The starting design is an antibody Fv that sits against nitrite reductase [NAD(P)H] from Planctomycetota, or what may be one domain of it. All structures and binding effects here are computed, not measured.

Target sequence: MKDDDELCICFHVSRRKVVQYIRVEKPSRVSQLSQCFGAGTGCGWCRPYLKQLMQQERPESLELPNAEAYASRRIEYRQQHP

Starting design: VH: QVQLQESGPGLVKPSETLSLTCTVSGFSISDALWHWVRQAPGKGLEWLGVISYKGITFYNTPFTSRLTISVDTSKNQFSLKLSSVTAADTAVYYCARQSGSALDHWGQGTLVTVSS VL: EIVLTQSPDFQSVTPKEKVTITCRASQSVEDLLHWYQQKPDQSPKLLIKHADELLSGIPSRFSGSGSGTDFTLTINSLEAEDAATYYCQQMITFPQTFGQGTKLEIK

Modelled complex:
Amino acid sequence: MKDDDELCICFHVSRRKVVQYIRVEKPSRVSQLSQCFGAGTGCGWCRPYLKQLMQQERPESLELPNAEAYASRRIEYRQQHP
Amino acid sequence: QVQLQESGPGLVKPSETLSLTCTVSGFSISDALWHWVRQAPGKGLEWLGVISYKGITFYNTPFTSRLTISVDTSKNQFSLKLSSVTAADTAVYYCARQSGSALDHWGQGTLVTVSS
Amino acid sequence: EIVLTQSPDFQSVTPKEKVTITCRASQSVEDLLHWYQQKPDQSPKLLIKHADELLSGIPSRFSGSGSGTDFTLTINSLEAEDAATYYCQQMITFPQTFGQGTKLEIK
């Protein structure tokens, strides 16, 4: 996943915005990432990845699926969570 | 201070469109997420939908065919249109701001009665 | 859809007593559970966000706890002004939902 790819697809929140929020605001709980334009309050798909980013000392270095794989896996997720 | 105020007709005839506007002051509408919630007389709160800062909307399932939420950034307002109303749509309608994951500011509420 | 079930639906309480209200989610909402107070003829007011984060300006007699599916709102020493209906809300997924409400009245 590149920096400008959407991490929260529901609200069009990029990886860059989330990583920047973590680095600047230093939230202590994943739920506080919702201050980043509602990230994690939509369909639920991005929440496991938000948790992974919060666990990283260097969240910019976390390997995430590319945008195509991420979006297609979300489609499968939403079919199981309509 | 952030303030939200609902406005619109208090009486709507069955089968017509309910139309409300929320005027936001003390805060830019482009910087938050905005919700409509209603409450039928003597009943609980029912979430209707949300509009994002980019104008993208999500609606509660029963309303997906009848509800439209829109934003007018030049007036710092967002709006609700609910088509084909019935007596079941009689309620107090609230607009609310999402800050983080919670609704931290609510409008005063406006009663809309659907009656012949 | 995530159903939030509150208990009790109604409680008549004496001032200075401890009051406990519960909210149970049909599936995990993690800590994305919020509490609102609604006094008669008023709009809802946010009391607690993220299960346990008390909003600025809310009296310290209010507290929240829980995570996952089981949540509690506590009023440690009830005051007359606390007579209201209390709602929990989840914001973890669409559709966002409220509990049915708990009405507190003063004896």

Residues are numbered sequentially along each chain. The heavy-chain CDR-H1 and CDR-H2 loops rest on target Cys10, Phe11, His12 and Phe37. CDR-H3 and CDR-L3 hydrogen-bond to the target loop running from Thr41 to Cys43, while acidic light-chain residues pair with target Arg29, Arg47 and Lys51.

Does heavy-chain Gln98 to Glu improve binding to the target?

Result: No, it is predicted to make binding far worse. In CDR-H3, the glutamine hydrogen-bonds to target Thr41, whereas the variant cannot be placed reliably. Glutamate has a similar shape, but adds a charge and loses the amide's hydrogen-bond donor, either of which may matter.

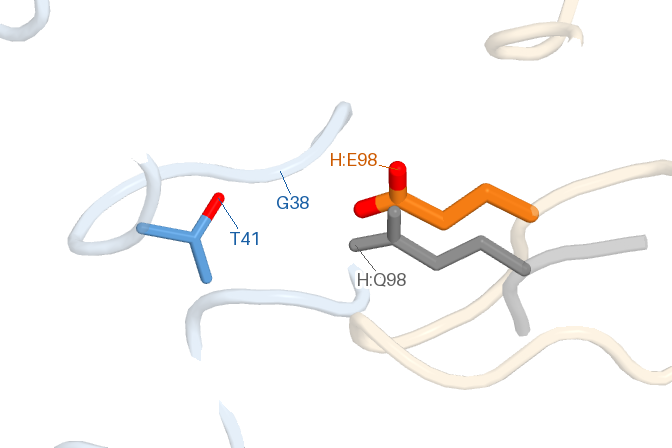
Heavy-chain Gln98 to Glu beside target Gly38 and Thr41, with the old side chain gray, the new one orange and target residues blue. Dashes in these pictures mark polar contacts in a single prediction; only those that persist from model to model count as bonds in the text.

What happens to binding when the binder carries light-chain Leu32 to Gln?

Result: Predicted binding deteriorates sharply. This CDR-L1 leucine lies against Ser31 in a target helix. Glutamine yields no dependable model of the complex, which suggests that the spot prefers a nonpolar side chain.

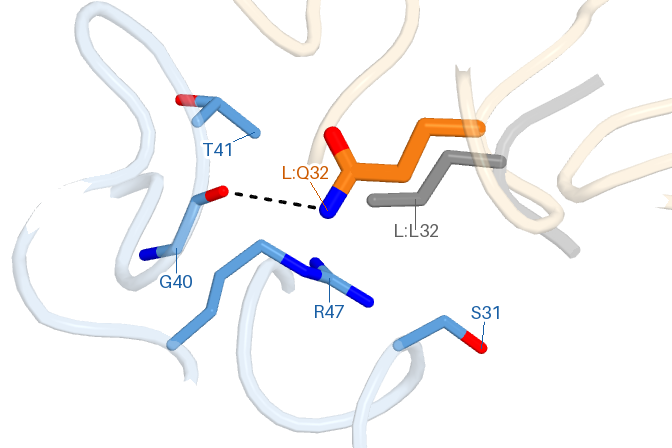
Light-chain Leu32 to Gln, with target Ser31, Gly40, Thr41 and Arg47.

Does the heavy-chain Ser101 to Asn variant bind more tightly than the best design so far?

Result: No, far less tightly, by prediction. The CDR-H3 serine is linked to target Ser34 by a backbone hydrogen bond. The variant's placement is uncertain, but asparagine may be too large for such a close approach.

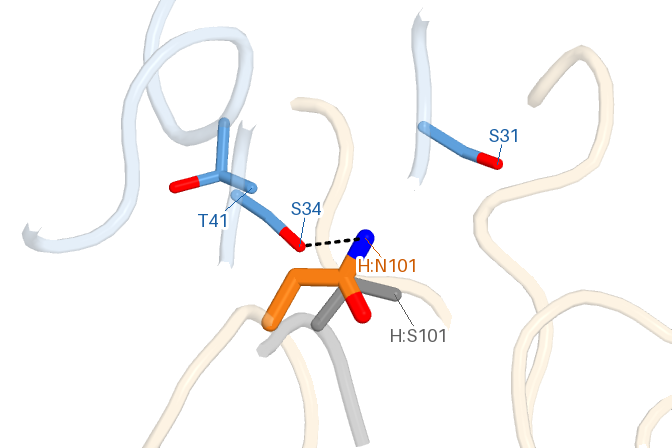
Heavy-chain Ser101 to Asn, with target Ser31, Ser34 and Thr41.

Does light-chain Asp31 to Trp improve binding?

Result: No, computed binding is much worse. From CDR-L1, the aspartate forms a salt bridge with target Arg29 and a hydrogen bond to target Ser31. A bulky, uncharged indole is unlikely to replace that pair, and no clear binding arrangement emerges.

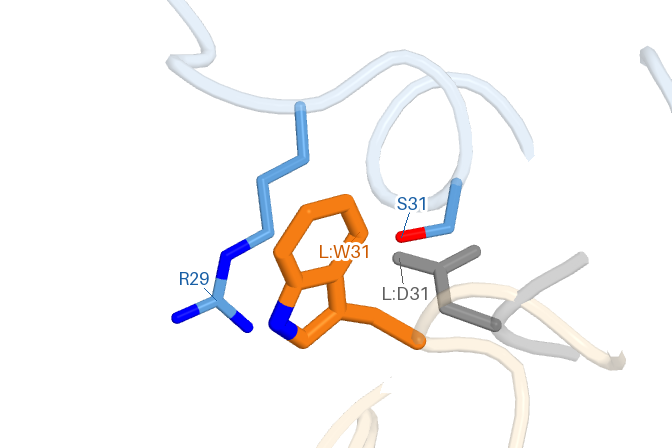
Light-chain Asp31 to Trp, with target Arg29 and Ser31.

What happens to binding with heavy-chain Phe58 to Leu?

Result: Binding is expected to deteriorate. The CDR-H2 ring rests on target Cys10 and Phe11. Leucine's contacts are unresolved, but it plausibly gives up some packing while offering nothing in exchange.

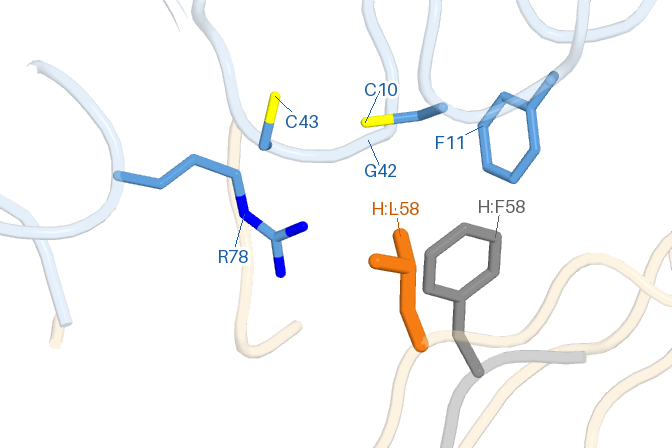
Heavy-chain Phe58 to Leu, with target Cys10, Phe11, Gly42, Cys43 and Arg78.

Does the heavy-chain Gly100 to Leu variant bind more tightly than the best design so far?

Result: No, it is modelled to bind far less tightly. This CDR-H3 glycine only grazes target Ser34 and Gln35, yet leucine leaves the complex poorly defined. There may be no room for a side chain, or the loop may need glycine's backbone freedom.

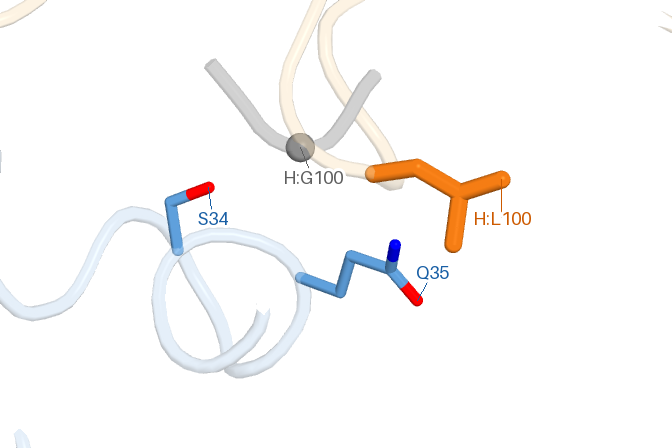
Heavy-chain Gly100 to Leu, with target Ser34 and Gln35.

Does light-chain Glu53 to Thr improve binding?

Result: No, it is predicted to be roughly neutral, and is not kept. The CDR-L2 glutamate forms a salt bridge with target Arg29, which threonine hardly reaches. Light-chain Asp31 and Asp52 also pair with that arginine, perhaps making this bridge dispensable.

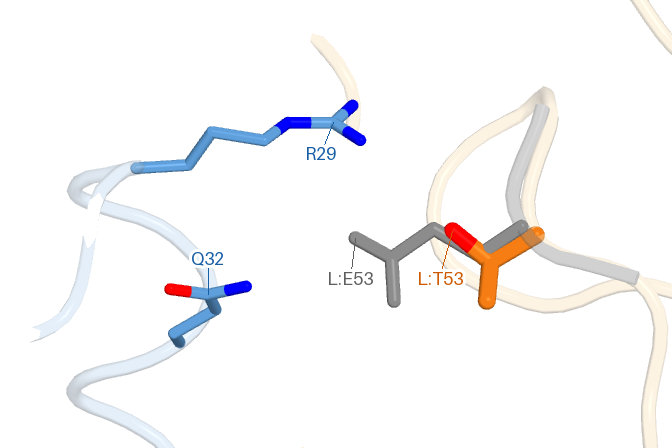
Light-chain Glu53 to Thr, with target Arg29 and Gln32.

What happens to binding with heavy-chain Lys54 to Ser?

Result: Computed binding stays about level, so lysine remains. In CDR-H2 it leans on target His12, while serine just brushes target Phe11 and His12. Elsewhere, light-chain Leu32 gains packing against target Arg47. The lysine contact may be minor, or its loss may be offset.

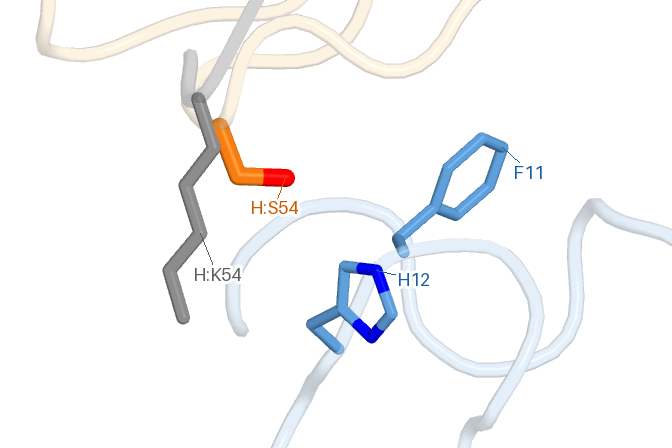
Heavy-chain Lys54 to Ser, with target Phe11 and His12.

Does the light-chain Phe94 to Tyr variant bind more tightly than the best design so far?

Result: No, far less tightly in the prediction. This CDR-L3 phenylalanine nestles against target Phe11 and Gly42 and shares a backbone-to-backbone hydrogen bond with that glycine. Tyrosine adds only a hydroxyl, yet gives no trustworthy fit, so the ring tip may lack space or a polar partner.

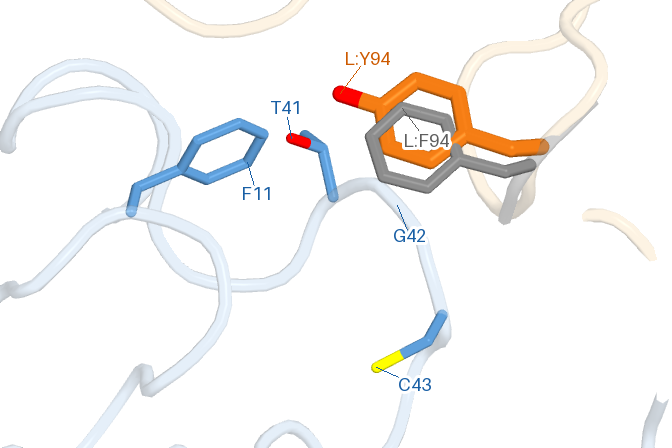
Light-chain Phe94 to Tyr, with target Phe11, Thr41, Gly42 and Cys43.

Does light-chain Thr93 to Arg improve binding?

Result: Yes, predicted binding improves, and this variant replaces the starting design as the best so far. The CDR-L3 threonine hydrogen-bonds to the backbone of target Gly42 and Cys43, whereas arginine only skims those residues and target Gly44. These contacts do not explain the gain.

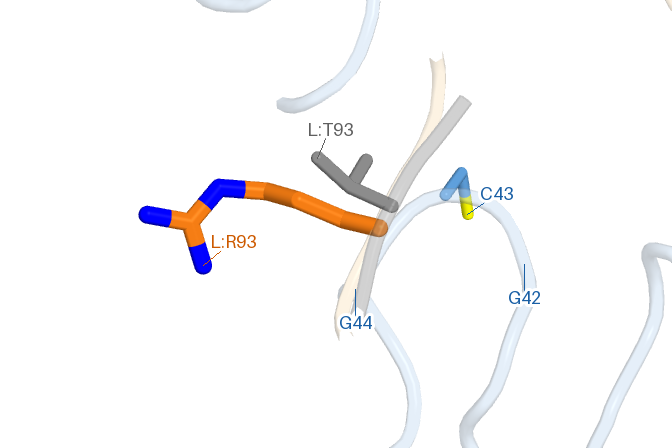
Light-chain Thr93 to Arg, with target Gly42, Cys43 and Gly44.

What happens to binding with light-chain Arg93 to Asp?

Result: Modelled binding deteriorates severely, so arginine stays. Its light contact with target Gly42 to Gly44 gives way to an uncertain complex. Since both threonine and arginine are accommodated, a negative charge may be unwelcome beside this stretch of target backbone.

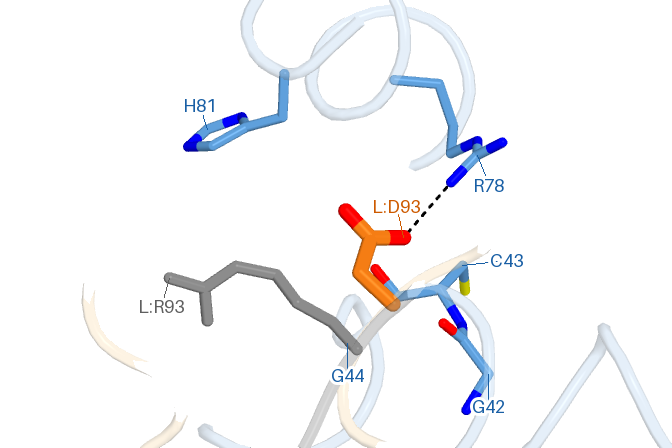
Light-chain Arg93 to Asp, with target Gly42, Cys43, Gly44, Arg78 and His81.

Does the variant with heavy-chain Asp31 to Leu and heavy-chain Phe58 to Glu bind more tightly than the best design so far?

Result: Yes, it is predicted to bind more tightly, and both mutations carry forward. In CDR-H1, the aspartate has no consistent target contact, and leucine just reaches target Phe37. The new glutamate trades the ring's packing on target Cys10 and Phe11 for a salt bridge with target Arg78. That charge pair, unavailable to the leucine tried there earlier, is a plausible benefit, but neither mutation is tested alone.

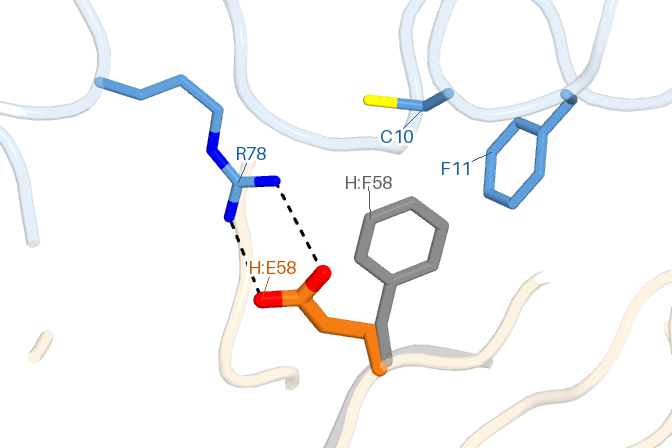
Heavy-chain Phe58 to Glu, with target Cys10, Phe11 and Arg78.

Do heavy-chain Leu33 to Tyr and heavy-chain Glu58 to Asp together improve binding?

Result: No, they make computed binding far worse. The CDR-H1 leucine presses on target Phe11, and the glutamate pairs with target Arg78. The variant has no reliable placement. Tyrosine may crowd the target ring, or the shorter aspartate may miss the arginine, and the two effects cannot be separated.

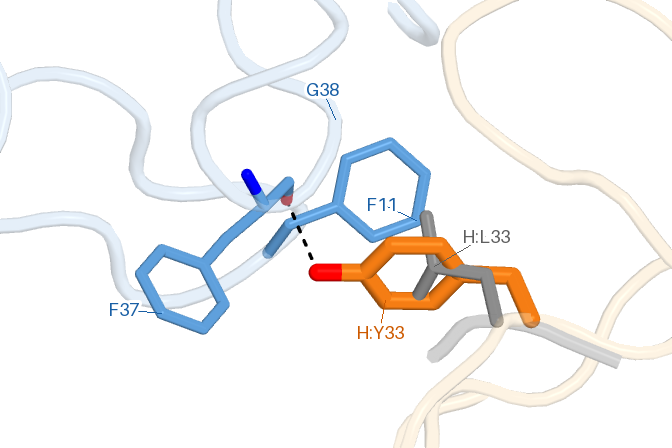
Heavy-chain Leu33 to Tyr, with target Phe11, Phe37 and Gly38.

What happens to binding with light-chain Leu32 to Asp and light-chain Phe94 to Ile?

Result: Binding is expected to deteriorate greatly. The leucine contacts target Ser31, while the phenylalanine now covers target Cys10, Phe11, Gly42 and Cys43 and keeps its backbone hydrogen bond. The new contacts cannot be established. Either a charge at a packing site or the loss of the flat ring could be responsible.

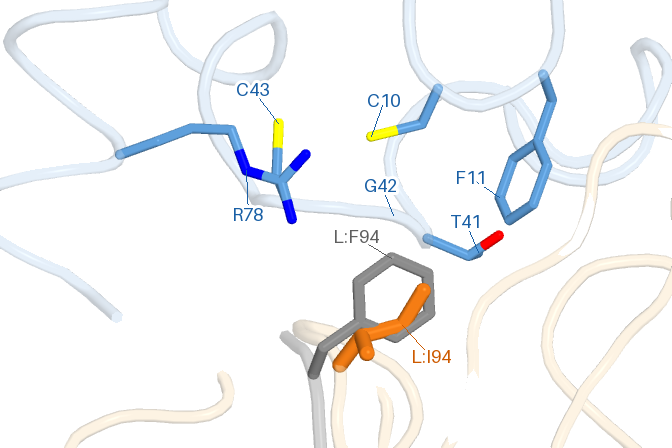
Light-chain Phe94 to Ile, with target Cys10, Phe11, Thr41, Gly42, Cys43 and Arg78.

Does the light-chain Glu30 to Ser variant bind more tightly than the best design so far?

Result: No, its predicted binding is far weaker. This CDR-L1 glutamate forms salt bridges with the target's helical Arg47 and Lys51. Short, neutral serine can make neither, which likely explains why the variant finds no convincing fit.

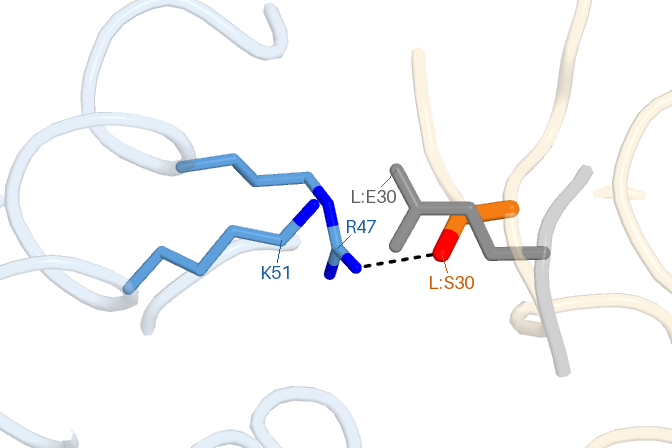
Light-chain Glu30 to Ser, with target Arg47 and Lys51.

Do light-chain Glu30 to Asp and light-chain Met91 to Phe together improve binding?

Result: No, the pair is roughly neutral in the model, and neither is kept. Aspartate retains the bridge to target Arg47 but loses target Lys51. In CDR-L3, methionine grazes target Gly40 and Thr41, whereas phenylalanine settles against that threonine. Light-chain Asp31 also loses packing against target Arg29. Gains and losses may cancel, or each may be small.

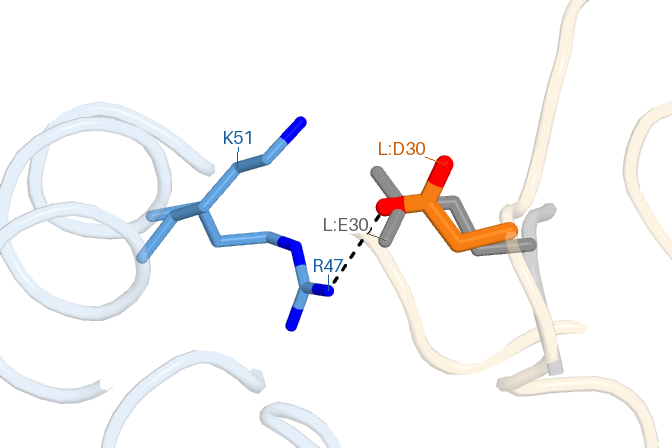
Light-chain Glu30 to Asp, with target Arg47 and Lys51.

What happens to binding with light-chain His50 to Gln?

Result: Predicted binding improves, and the mutation is kept. In CDR-L2, glutamine preserves histidine's backbone hydrogen bond with target Arg29 and its packing against target Ser31, and adds a hydrogen bond to that serine. The flexible amide may suit the serine well enough to outweigh lost packing between light-chain Asp31 and target Arg29, whose salt bridge persists.

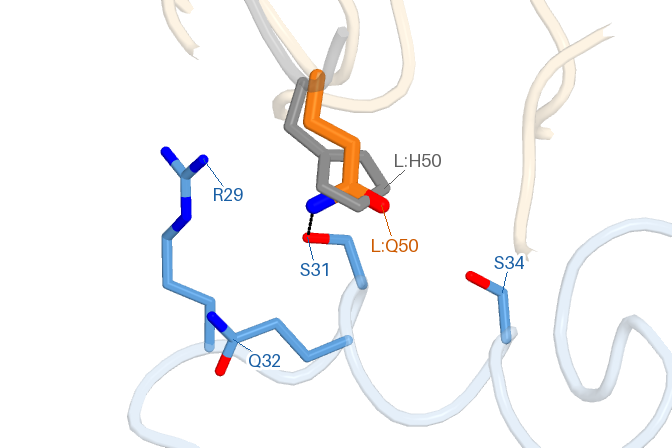
Light-chain His50 to Gln, with target Arg29, Ser31, Gln32 and Ser34.

The best design overall combines heavy-chain Asp31 to Leu and Phe58 to Glu with light-chain His50 to Gln and Thr93 to Arg. It is predicted to bind far better than the starting design. Its interface is modelled with confidence, and light-chain Arg93 now rests against target Cys43.

Final design: VH: QVQLQESGPGLVKPSETLSLTCTVSGFSISLALWHWVRQAPGKGLEWLGVISYKGITEYNTPFTSRLTISVDTSKNQFSLKLSSVTAADTAVYYCARQSGSALDHWGQGTLVTVSS VL: EIVLTQSPDFQSVTPKEKVTITCRASQSVEDLLHWYQQKPDQSPKLLIKQADELLSGIPSRFSGSGSGTDFTLTINSLEAEDAATYYCQQMIRFPQTFGQGTKLEIK

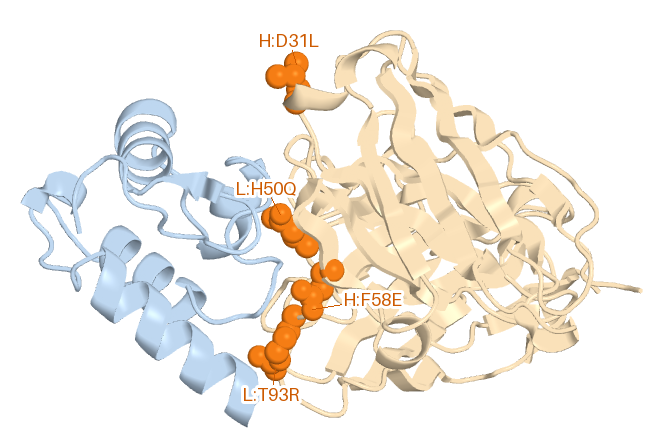
The whole final complex, with the target pale blue, the binder pale orange and side chains that differ from the start as orange spheres.

Against this target, the predictions favor acidic side chains facing its basic residues: light-chain Glu30 at target Arg47 and Lys51, light-chain Asp31 at target Arg29, and heavy-chain Glu58 at target Arg78, the last supported only in company with heavy-chain Leu31. They favor neutral amides beside its hydroxyls, with heavy-chain Gln98 at target Thr41 and light-chain Gln50 at target Ser31. Nonpolar packing comes from light-chain Leu32 on target Ser31, and from light-chain Phe94 and, less directly tested, heavy-chain Leu33 on target Phe11. Arginine is the preferred residue among those tried at light-chain position 93.

Heavy-chain position 54 and light-chain position 53 each tolerate a small polar substitute. Elsewhere, the predictions argue against added bulk at heavy-chain Gly100 and Ser101, a hydroxyl on light-chain Phe94, a polar replacement for light-chain Leu32, and removing the charge at light-chain position 30 or 31. Negative charge also needs careful placing: it is favored opposite the target's arginines and lysine, but disfavored at heavy-chain position 98 and light-chain position 93, along the target loop from Thr41 to Gly44.